A nanobody against an archaeal TrmB domain protein

The target was a protein from an unclassified member of Candidatus Bathyarchaeota, annotated as containing the N-terminal domain of the transcription regulator TrmB. Its binding site consisted mainly of two helical stretches and a short loop. The binder was a nanobody of 119 residues, numbered sequentially rather than by an antibody scheme.

Target sequence, possibly one domain of the protein: MLYVKRGSGFCMPLSKFEALVLMALAREGPLTITGIRRHTGISPSAVYTAVRGLRVKGLVVEEQEKEFPFRRFITATEKGLKVAGLLRDVEKLLQGG

Starting nanobody: EVQLVESGGGLVQPGGSLRLSCAASGFTFSYAAMSWVRQAPGKGLEWVSYINWFDGTINYADSVKGRFTISRDNSKNTLYLQMNSLRAEDTASYYCARGRRSYYILLVWGQGTLVTVSS

In silico complex, binder last:
């Protein structure tokens, strides 16, 4: 995806897998790693890498349940939800309408 | 602080209609999935309807399909439930909530608004 060429140049804001994971979290709400794999269909290592990248960008957090079985959930931040909404809108425009 | 304030309840005759509203604040409403739930006197919570912000998916409990319509107005941070063809069994306190059915514990819900369907 190309951005405006003014300023520091062009870059992809998210990888393909980061976008897929973020959009799954926006649609479904919090998910475990297994849930993310189920909804995205990508490999475990790709999910792990994408989640790490999203976390570095402030788009997701990991939260642990306070009660048994203490599962770990990946949750989109407010910023992550906004980014997911923008990605959805881009997809709608590209699909035509 | 997240707040949800329901309104629009009241006494209505069978076959009548009511429109419930839920004013939301303290979070980005347009990026939230929202539900209506109800609790009849002496009974547990019953999920009524859900609307997804991301893909627009809407779901209803079988008991209200065809009679109730969920909608939202993101510019007013407001969730709505249009209830038509009301029946005595619809008598309940109605709550709006942030979240979806499958997560069981809704994050925030208010004091509710009472709907009484009675002759």
């Amino acid at each position: 995806m190309l951005y405006v060429k003014r300023g520091s140049g062009f870059c992809m804001p998210l990888s393909k897998f980061e976008a897929l994971v973020l959009m799954a979290l926006a649609r479904e709400g919090p998910l475990t790693i297994t849930g993310i794999r189920r909804h995205t269909g990508i490999s475990p290592s790709a999910v792990y890498t994408a989640v790490r990248g999203l976390r570095v960008k402030g788009l997701v957090v990991e939260e642990q349940e306070k009660e048994f079985p203490f599962r770990r959930f990946i949750t989109a931040t407010e910023k992550g939800l906004k980014v997911a909404g923008l990605l959805r809108d881009v997809e709608k425009l590209l699909q035509g309408g | 602080e997240v707040q949800l304030v329901e309104s629009g309840g009241g006494l209505v005759q069978p076959g009548g209609s009511l429109r419930l509203s839920c004013a939301a604040s303290g979070f980005t409403f347009s990026y939230a999935a929202m539900s209506w739930v109800r609790q009849a006197p002496g009974k547990g919570l019953e999920w009524v309807s859900y609307i997804n912000w991301f893909d627009g998916t809407i779901n209803y409990a079988d008991s209200v399909k065809g009679r109730f319509t969920i909608s939202r107005d993101n510019s007013k941070n407001t969730l709505y439930l249009q209830m038509n063809s009301l029946r005595a069994e619809d008598t309940a306190s109605y709550y709006c909530a942030r979240g979806r059915r499958s997560y069981y514990i809704l994050l925030v819900w208010g004091q509710g608004t009472l709907v009484t369907v009675s002759s």

On the target, one helical stretch presented Met23, Ala26, Arg27 and Glu28 and led into a loop at Gly29 and Pro30. The other presented Glu78, Leu81, Lys82, Ala84, Gly85 and Arg88. All structures and binding changes described here were computed predictions, not measurements. Each trial made replacements in the parent, the best nanobody so far, and was compared with it.

The first trial changed threonine 28 to isoleucine and tyrosine 103 to phenylalanine. Thr28, in CDR1, had hydrogen-bonded to the target's Glu78, while Tyr103, in CDR3, had no steady contact. Predicted affinity held steady, and the parent was kept. Ile28 rested against Glu78 and Phe103 against the target's Pro30, so new packing may have offset the lost bond.

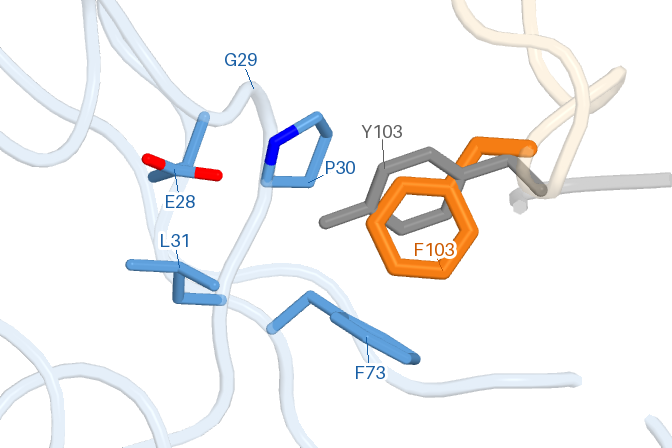
Tyrosine 103 to phenylalanine near target Gly29 and Pro30, with the old side chain gray, the new one orange and the target's residues blue. Here and below, any dashes link polar atoms that lie close in one sampled model; the text goes by what most predictions agree on, which may be fewer bonds.

The second trial changed tyrosine 31 to lysine in CDR1, where the ring had lain against the target's Leu81 and Lys82. This made for a far worse predicted binder, with no reliable docking. A positive charge probably suited neither the hydrophobic leucine nor the neighboring lysine.

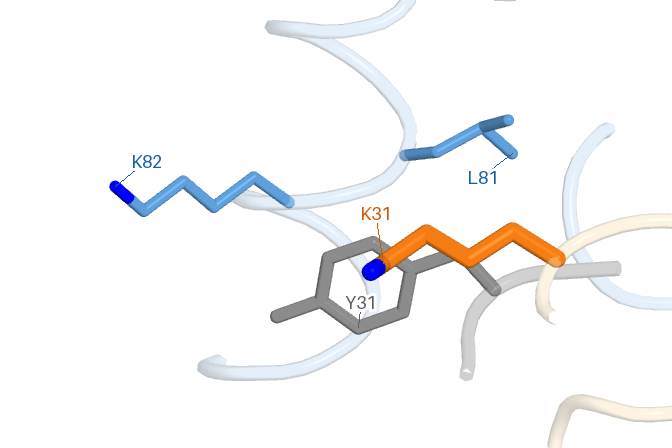
Tyrosine 31 to lysine beside target Leu81 and Lys82.

The third trial changed the same tyrosine 31 to tryptophan, along with phenylalanine 54 to glutamate. Phe54, in CDR2, had bridged both target helices, touching Met23, Ala26, Arg27, Ala84 and Arg88, with a backbone hydrogen bond to the last. The pair shifted modelled binding sharply for the worse and left the pose uncertain. Burying a carboxylate among nonpolar groups could have been costly, although the two effects were not separable.

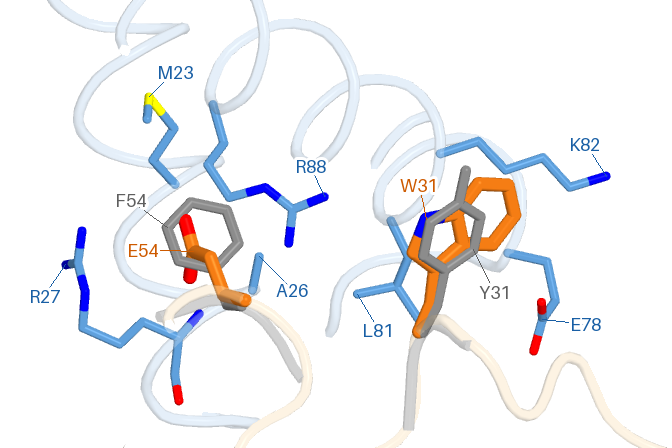
Phenylalanine 54 to glutamate and tyrosine 31 to tryptophan, laid onto the parent's pose near target Met23, Arg27, Leu81 and Arg88.

The fourth trial changed aspartate 55 to glutamine in CDR2. The aspartate had lain against the target's Arg27 and formed a salt bridge with it. The replacement seemed highly unfavorable to predicted binding, and no dependable pose emerged. Glutamine can make hydrogen bonds but has no charge, which was probably what mattered beside the arginine.

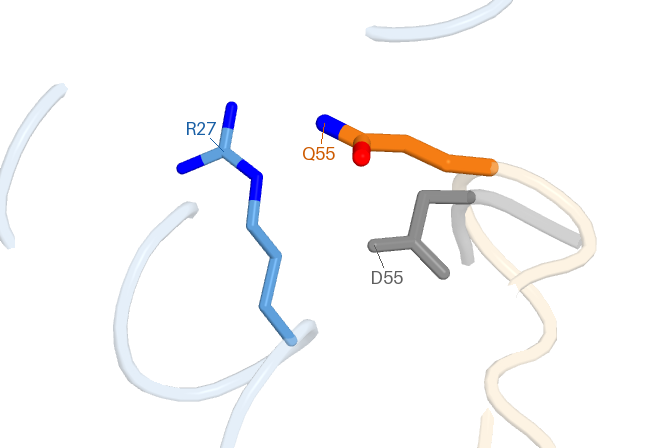
Aspartate 55 to glutamine beside target Arg27.

The fifth trial changed phenylalanine 54 to alanine, removing the ring between the target's helices. Computed affinity declined, and the nanobody could not be placed with confidence. A methyl group presumably left most of that space empty.

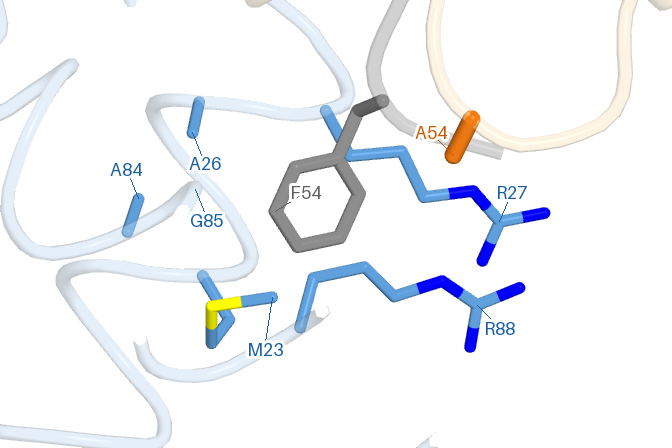
Phenylalanine 54 to alanine among target Met23, Ala26, Ala84 and Arg88.

The sixth trial changed phenylalanine 54 to leucine at that same contact, and the uncommitted tyrosine 103 to tryptophan. The result was a far worse predicted binder without a settled pose. Leucine may have been a poor stand-in for a flat ring, though either replacement could have contributed.

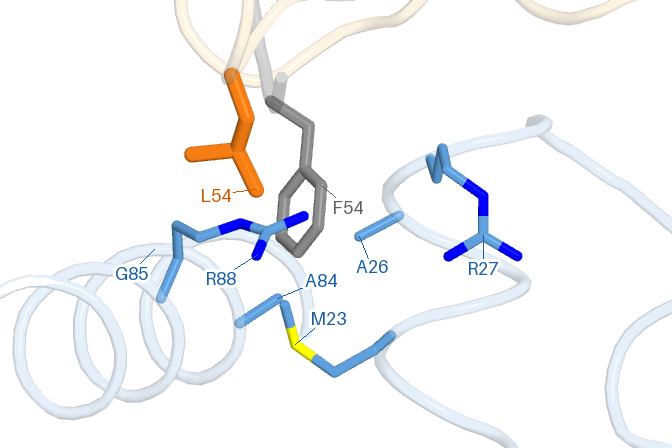
Phenylalanine 54 to leucine among target Met23, Ala26, Ala84 and Arg88.

The seventh trial changed tyrosine 31 to tryptophan alone, over the target's Leu81 and Lys82. Modelled binding shifted very unfavorably, again with no reliable docking. The indole was probably too bulky for this spot, and it could by itself have accounted for the third trial's result.

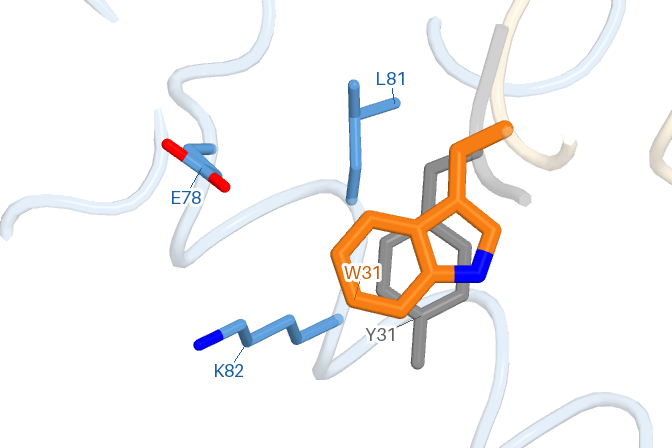
Tyrosine 31 to tryptophan near target Glu78, Leu81 and Lys82.

The eighth trial changed aspartate 55 to glycine, deleting the partner of the target's Arg27. This appeared strongly unfavorable to predicted binding, and the pose became uncertain. Glycine and glutamine have little in common except neutrality, which pointed to a need for the negative charge.

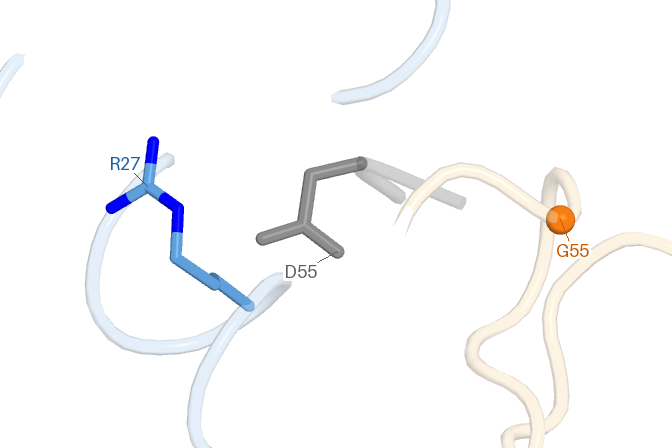
Aspartate 55 to glycine, laid onto the parent's pose beside target Arg27.

The ninth trial changed alanine 33 to histidine in CDR1, where the alanine had made no lasting contact. Predicted affinity improved, and the variant became the parent. His33 hydrogen-bonded to the backbone of the target's Ala26 and Arg27. Carbonyl groups near the end of a helix often lack partners, and the imidazole was apparently long enough to reach them.

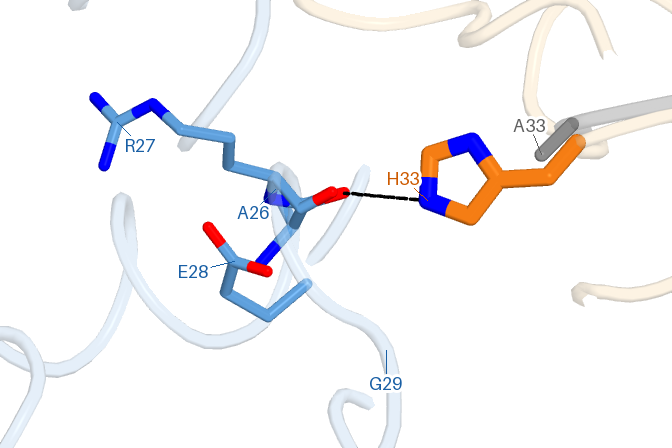
Alanine 33 to histidine near target Ala26, Arg27, Glu28 and Gly29.

The tenth trial changed phenylalanine 54 to tryptophan, enlarging the ring that lay between the target's Met23 and Arg88. This made for a far worse modelled binder. Yet Trp54 touched the same residues and kept the backbone bond, and contacts were gained elsewhere, including a salt bridge from the nanobody's Arg98 to the target's Glu78. The contacts did not explain the loss, though a strained fit was possible.

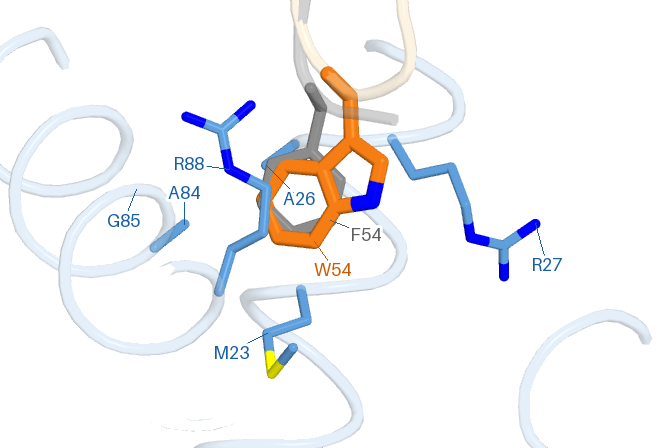
Phenylalanine 54 to tryptophan among target Met23, Ala26, Ala84 and Arg88.

The eleventh trial changed asparagine 52 to glutamine in CDR2. The asparagine had hydrogen-bonded to the backbone of the target's Arg27. Predicted binding shifted unfavorably. Gln52 kept that bond and added packing on Arg27, but the neighboring Trp53 lost its backbone hydrogen bond to the target's Arg88. The extra methylene may have nudged the loop out of position.

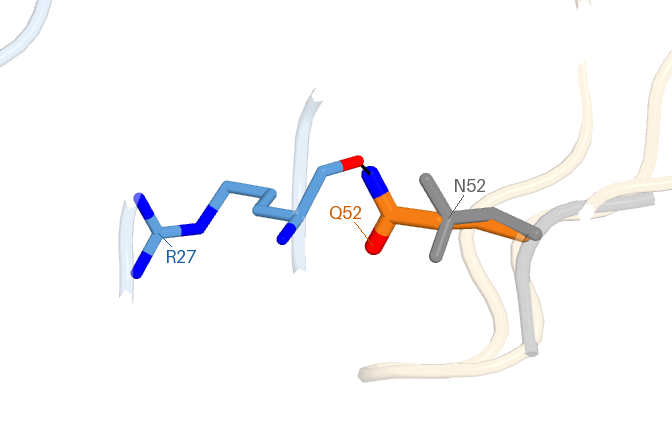
Asparagine 52 to glutamine beside target Arg27.

The twelfth trial changed tyrosine 31 to leucine, again facing the target's Leu81 and Lys82. The replacement seemed favorable to computed binding and was carried forward with His33. The new leucine packed against both residues, although the backbone bond from the nanobody's Trp53 to the target's Arg88 was lost here too, so that bond was probably dispensable. Taken with the lysine and tryptophan results, this suggested a patch suited to a compact, nonpolar side chain.

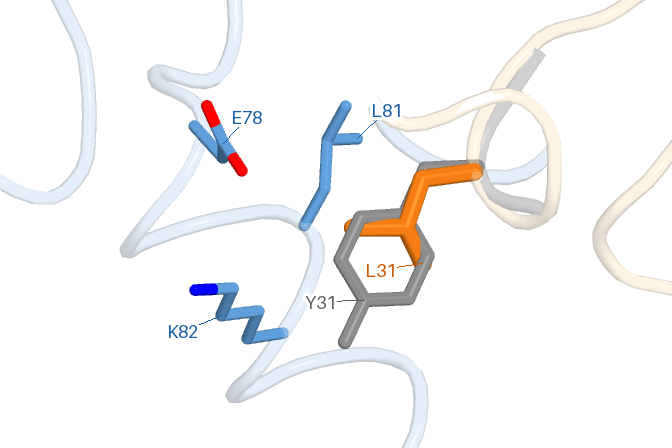
Tyrosine 31 to leucine near target Glu78, Leu81 and Lys82.

The thirteenth trial changed leucine 106 to methionine, at a CDR3 position with no steady target contact. Predicted affinity was about the same, and the parent was retained. The methionine also stayed clear of the target, which probably explained the indifference, although the nanobody's Asp55 gained packing on the target's Arg27.

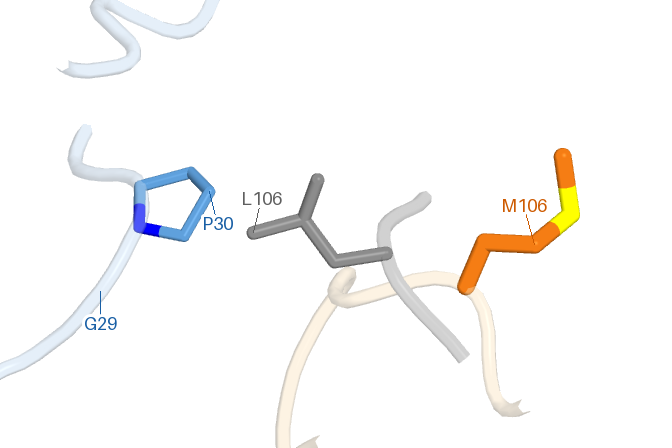
Leucine 106 to methionine, shown with target Gly29 and Pro30.

The fourteenth trial changed histidine 33 to isoleucine and tyrosine 103 to glutamine. His33 had held the backbone of the target's Ala26 and Arg27. In this parent, Tyr103 lay along target residues Glu28 to Leu31 and hydrogen-bonded to the Glu28 backbone. The pair made for a worse predicted binder. Ile33 only grazed the target, whereas Gln103 bonded to the backbone of Glu28 and Pro30, and the nanobody's Ile105 reached the target's Glu65. Losing the histidine's bonds was the likelier cause, though it was not isolated here.

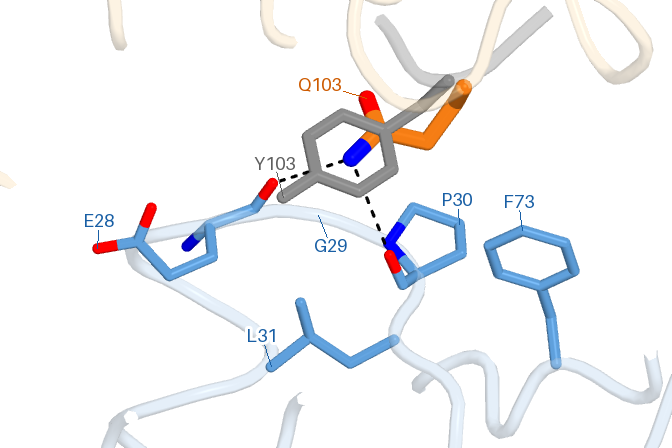
Tyrosine 103 to glutamine near target Glu28, Gly29 and Pro30.

The fifteenth trial changed phenylalanine 54 to valine, at the contact spanning both target helices. Modelled binding shifted steeply downward, with no trustworthy pose. Since smaller, larger and charged side chains had all fared poorly, the space appeared to match a phenyl ring closely.

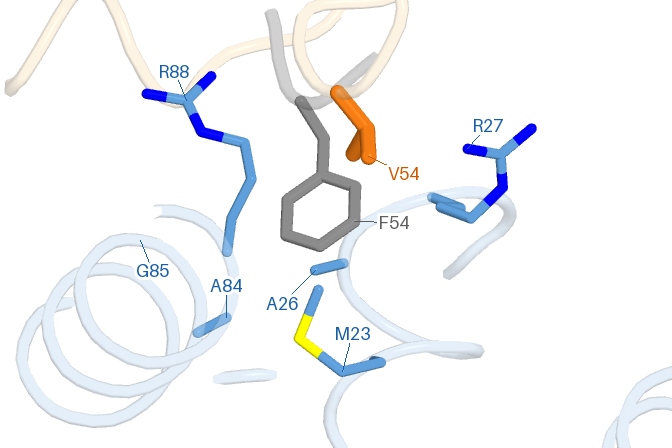
Phenylalanine 54 to valine among target Met23, Ala26, Ala84 and Arg88.

The sixteenth trial changed tyrosine 103 to tryptophan alone, where the tyrosine had covered the target's loop and bonded to Glu28. This seemed inconsequential for predicted binding, and the parent stayed. Trp103 gave up the hydrogen bond and lay against the target's Pro30 and Phe73, while the nanobody's Asp55 regained its salt bridge to Arg27. Gains and losses may have balanced. This tolerance also cast suspicion on Leu54 in the sixth trial.

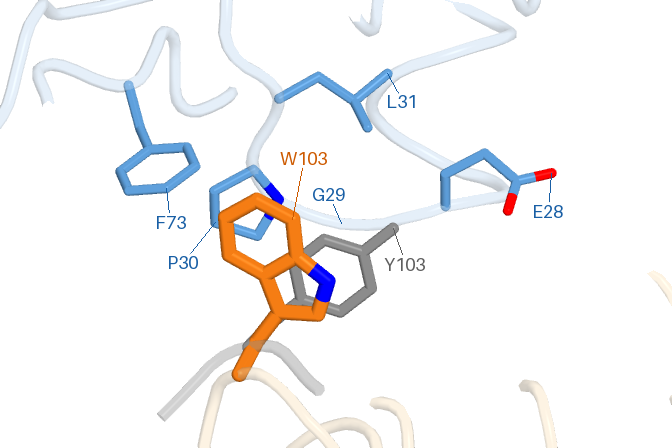
Tyrosine 103 to tryptophan near target Glu28, Pro30 and Phe73.

The seventeenth trial changed histidine 33 to alanine, withdrawing the ring from the backbone of the target's Ala26 and Arg27. Computed affinity declined sharply. Ala33 made no steady contact, and new packing of the nanobody's Tyr103 on the target's Phe73 did not compensate. This reversal supported the inference that the histidine's hydrogen bonds mattered.

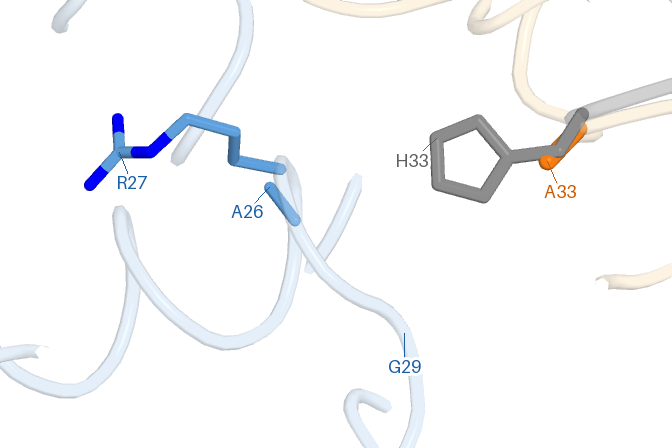
Histidine 33 to alanine near target Ala26, Arg27 and Gly29.

The eighteenth trial changed histidine 33 to tryptophan at that same backbone contact, and tyrosine 50 to glutamate. Tyr50, in CDR2, had only brushed the target's Arg27. Together they made for a far worse predicted binder. Trp33 packed on Arg27 and bonded to its backbone but lost Ala26, and Glu50 found no steady partner. The nanobody's Arg100 gained a bond to the target's Glu28 backbone. The indole may have been too large to reproduce the histidine's geometry, but the glutamate's share was unknown.

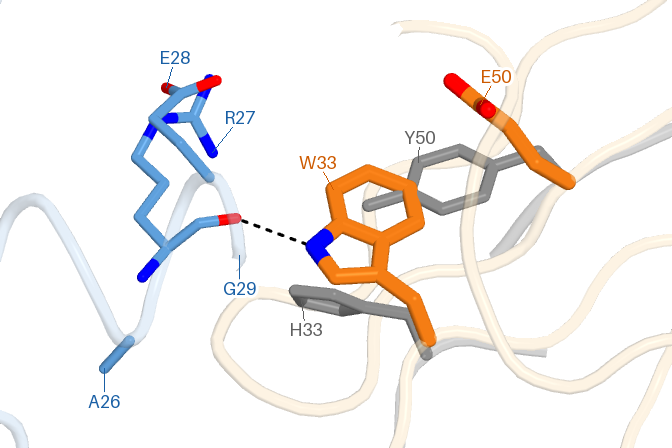
Histidine 33 to tryptophan and tyrosine 50 to glutamate, shown with target Ala26, Arg27 and Glu28.

The nineteenth trial combined tyrosine 50 to glutamate, at the glancing contact with the target's Arg27, and tyrosine 103 to glutamine, over the target's loop. Predicted binding shifted favorably, and both replacements were kept. Gln103 hydrogen-bonded to the backbone of Glu28 and Pro30 and packed on Gly29 and Pro30, while the nanobody's Arg100 again gained its bond to Glu28. Glu50 made no steady contact, though its charge may have complemented Arg27 from a distance. Neither replacement was tested alone, so the gain belonged to the pair. Their success did suggest that position 33 had caused the losses in the fourteenth and eighteenth trials.

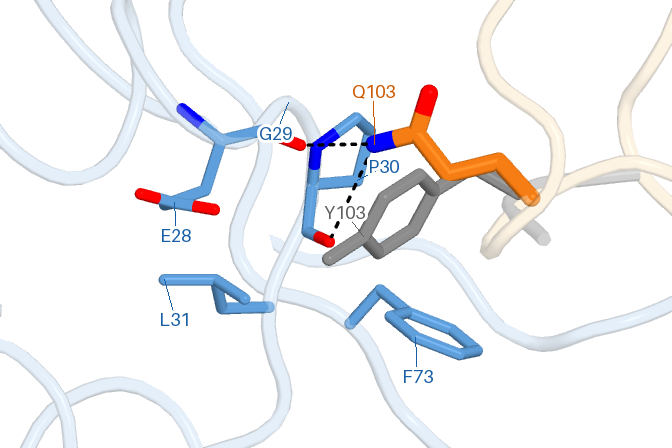
Tyrosine 103 to glutamine near target Glu28, Gly29 and Pro30.

This variant, carrying Leu31, His33, Glu50 and Gln103, was the best overall. It was predicted to bind far better than the starting nanobody, with a confidently modelled interface.

Final nanobody: EVQLVESGGGLVQPGGSLRLSCAASGFTFSLAHMSWVRQAPGKGLEWVSEINWFDGTINYADSVKGRFTISRDNSKNTLYLQMNSLRAEDTASYYCARGRRSQYILLVWGQGTLVTVSS

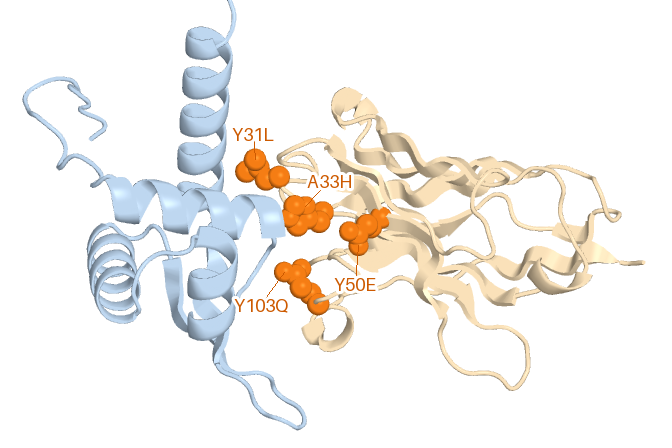
The whole final complex, with the target pale blue, the nanobody pale orange and the side chains that differ from the start as orange spheres.

The predictions favored a binder that fitted nonpolar side chains closely against the target's helices and supplied hydrogen bonds to its backbone from Ala26 to Pro30. For packing, they favored phenylalanine at binder position 54, between the target's Met23, Ala26, Arg27, Ala84 and Arg88, and a compact hydrophobe, leucine, at position 31 against Leu81 and Lys82. The nanobody's Trp53, never varied, covered the target's Ala26, Leu81 and Gly85. For the backbone bonds, they favored histidine at 33, the short amide of asparagine at 52, and glutamine at 103 when paired with glutamate at 50. The nanobody's Arg100, also never varied, formed a salt bridge with the target's Glu28. Aspartate at 55 appeared worth keeping near the target's Arg27, although it was not among the final steady contacts.

The predictions argued against any of the tested substitutes for Phe54, lysine or tryptophan at 31, a neutral residue at 55, a longer amide at 52, and giving up the histidine at 33. Positions 103 and 106, and possibly 28, left more room for variation.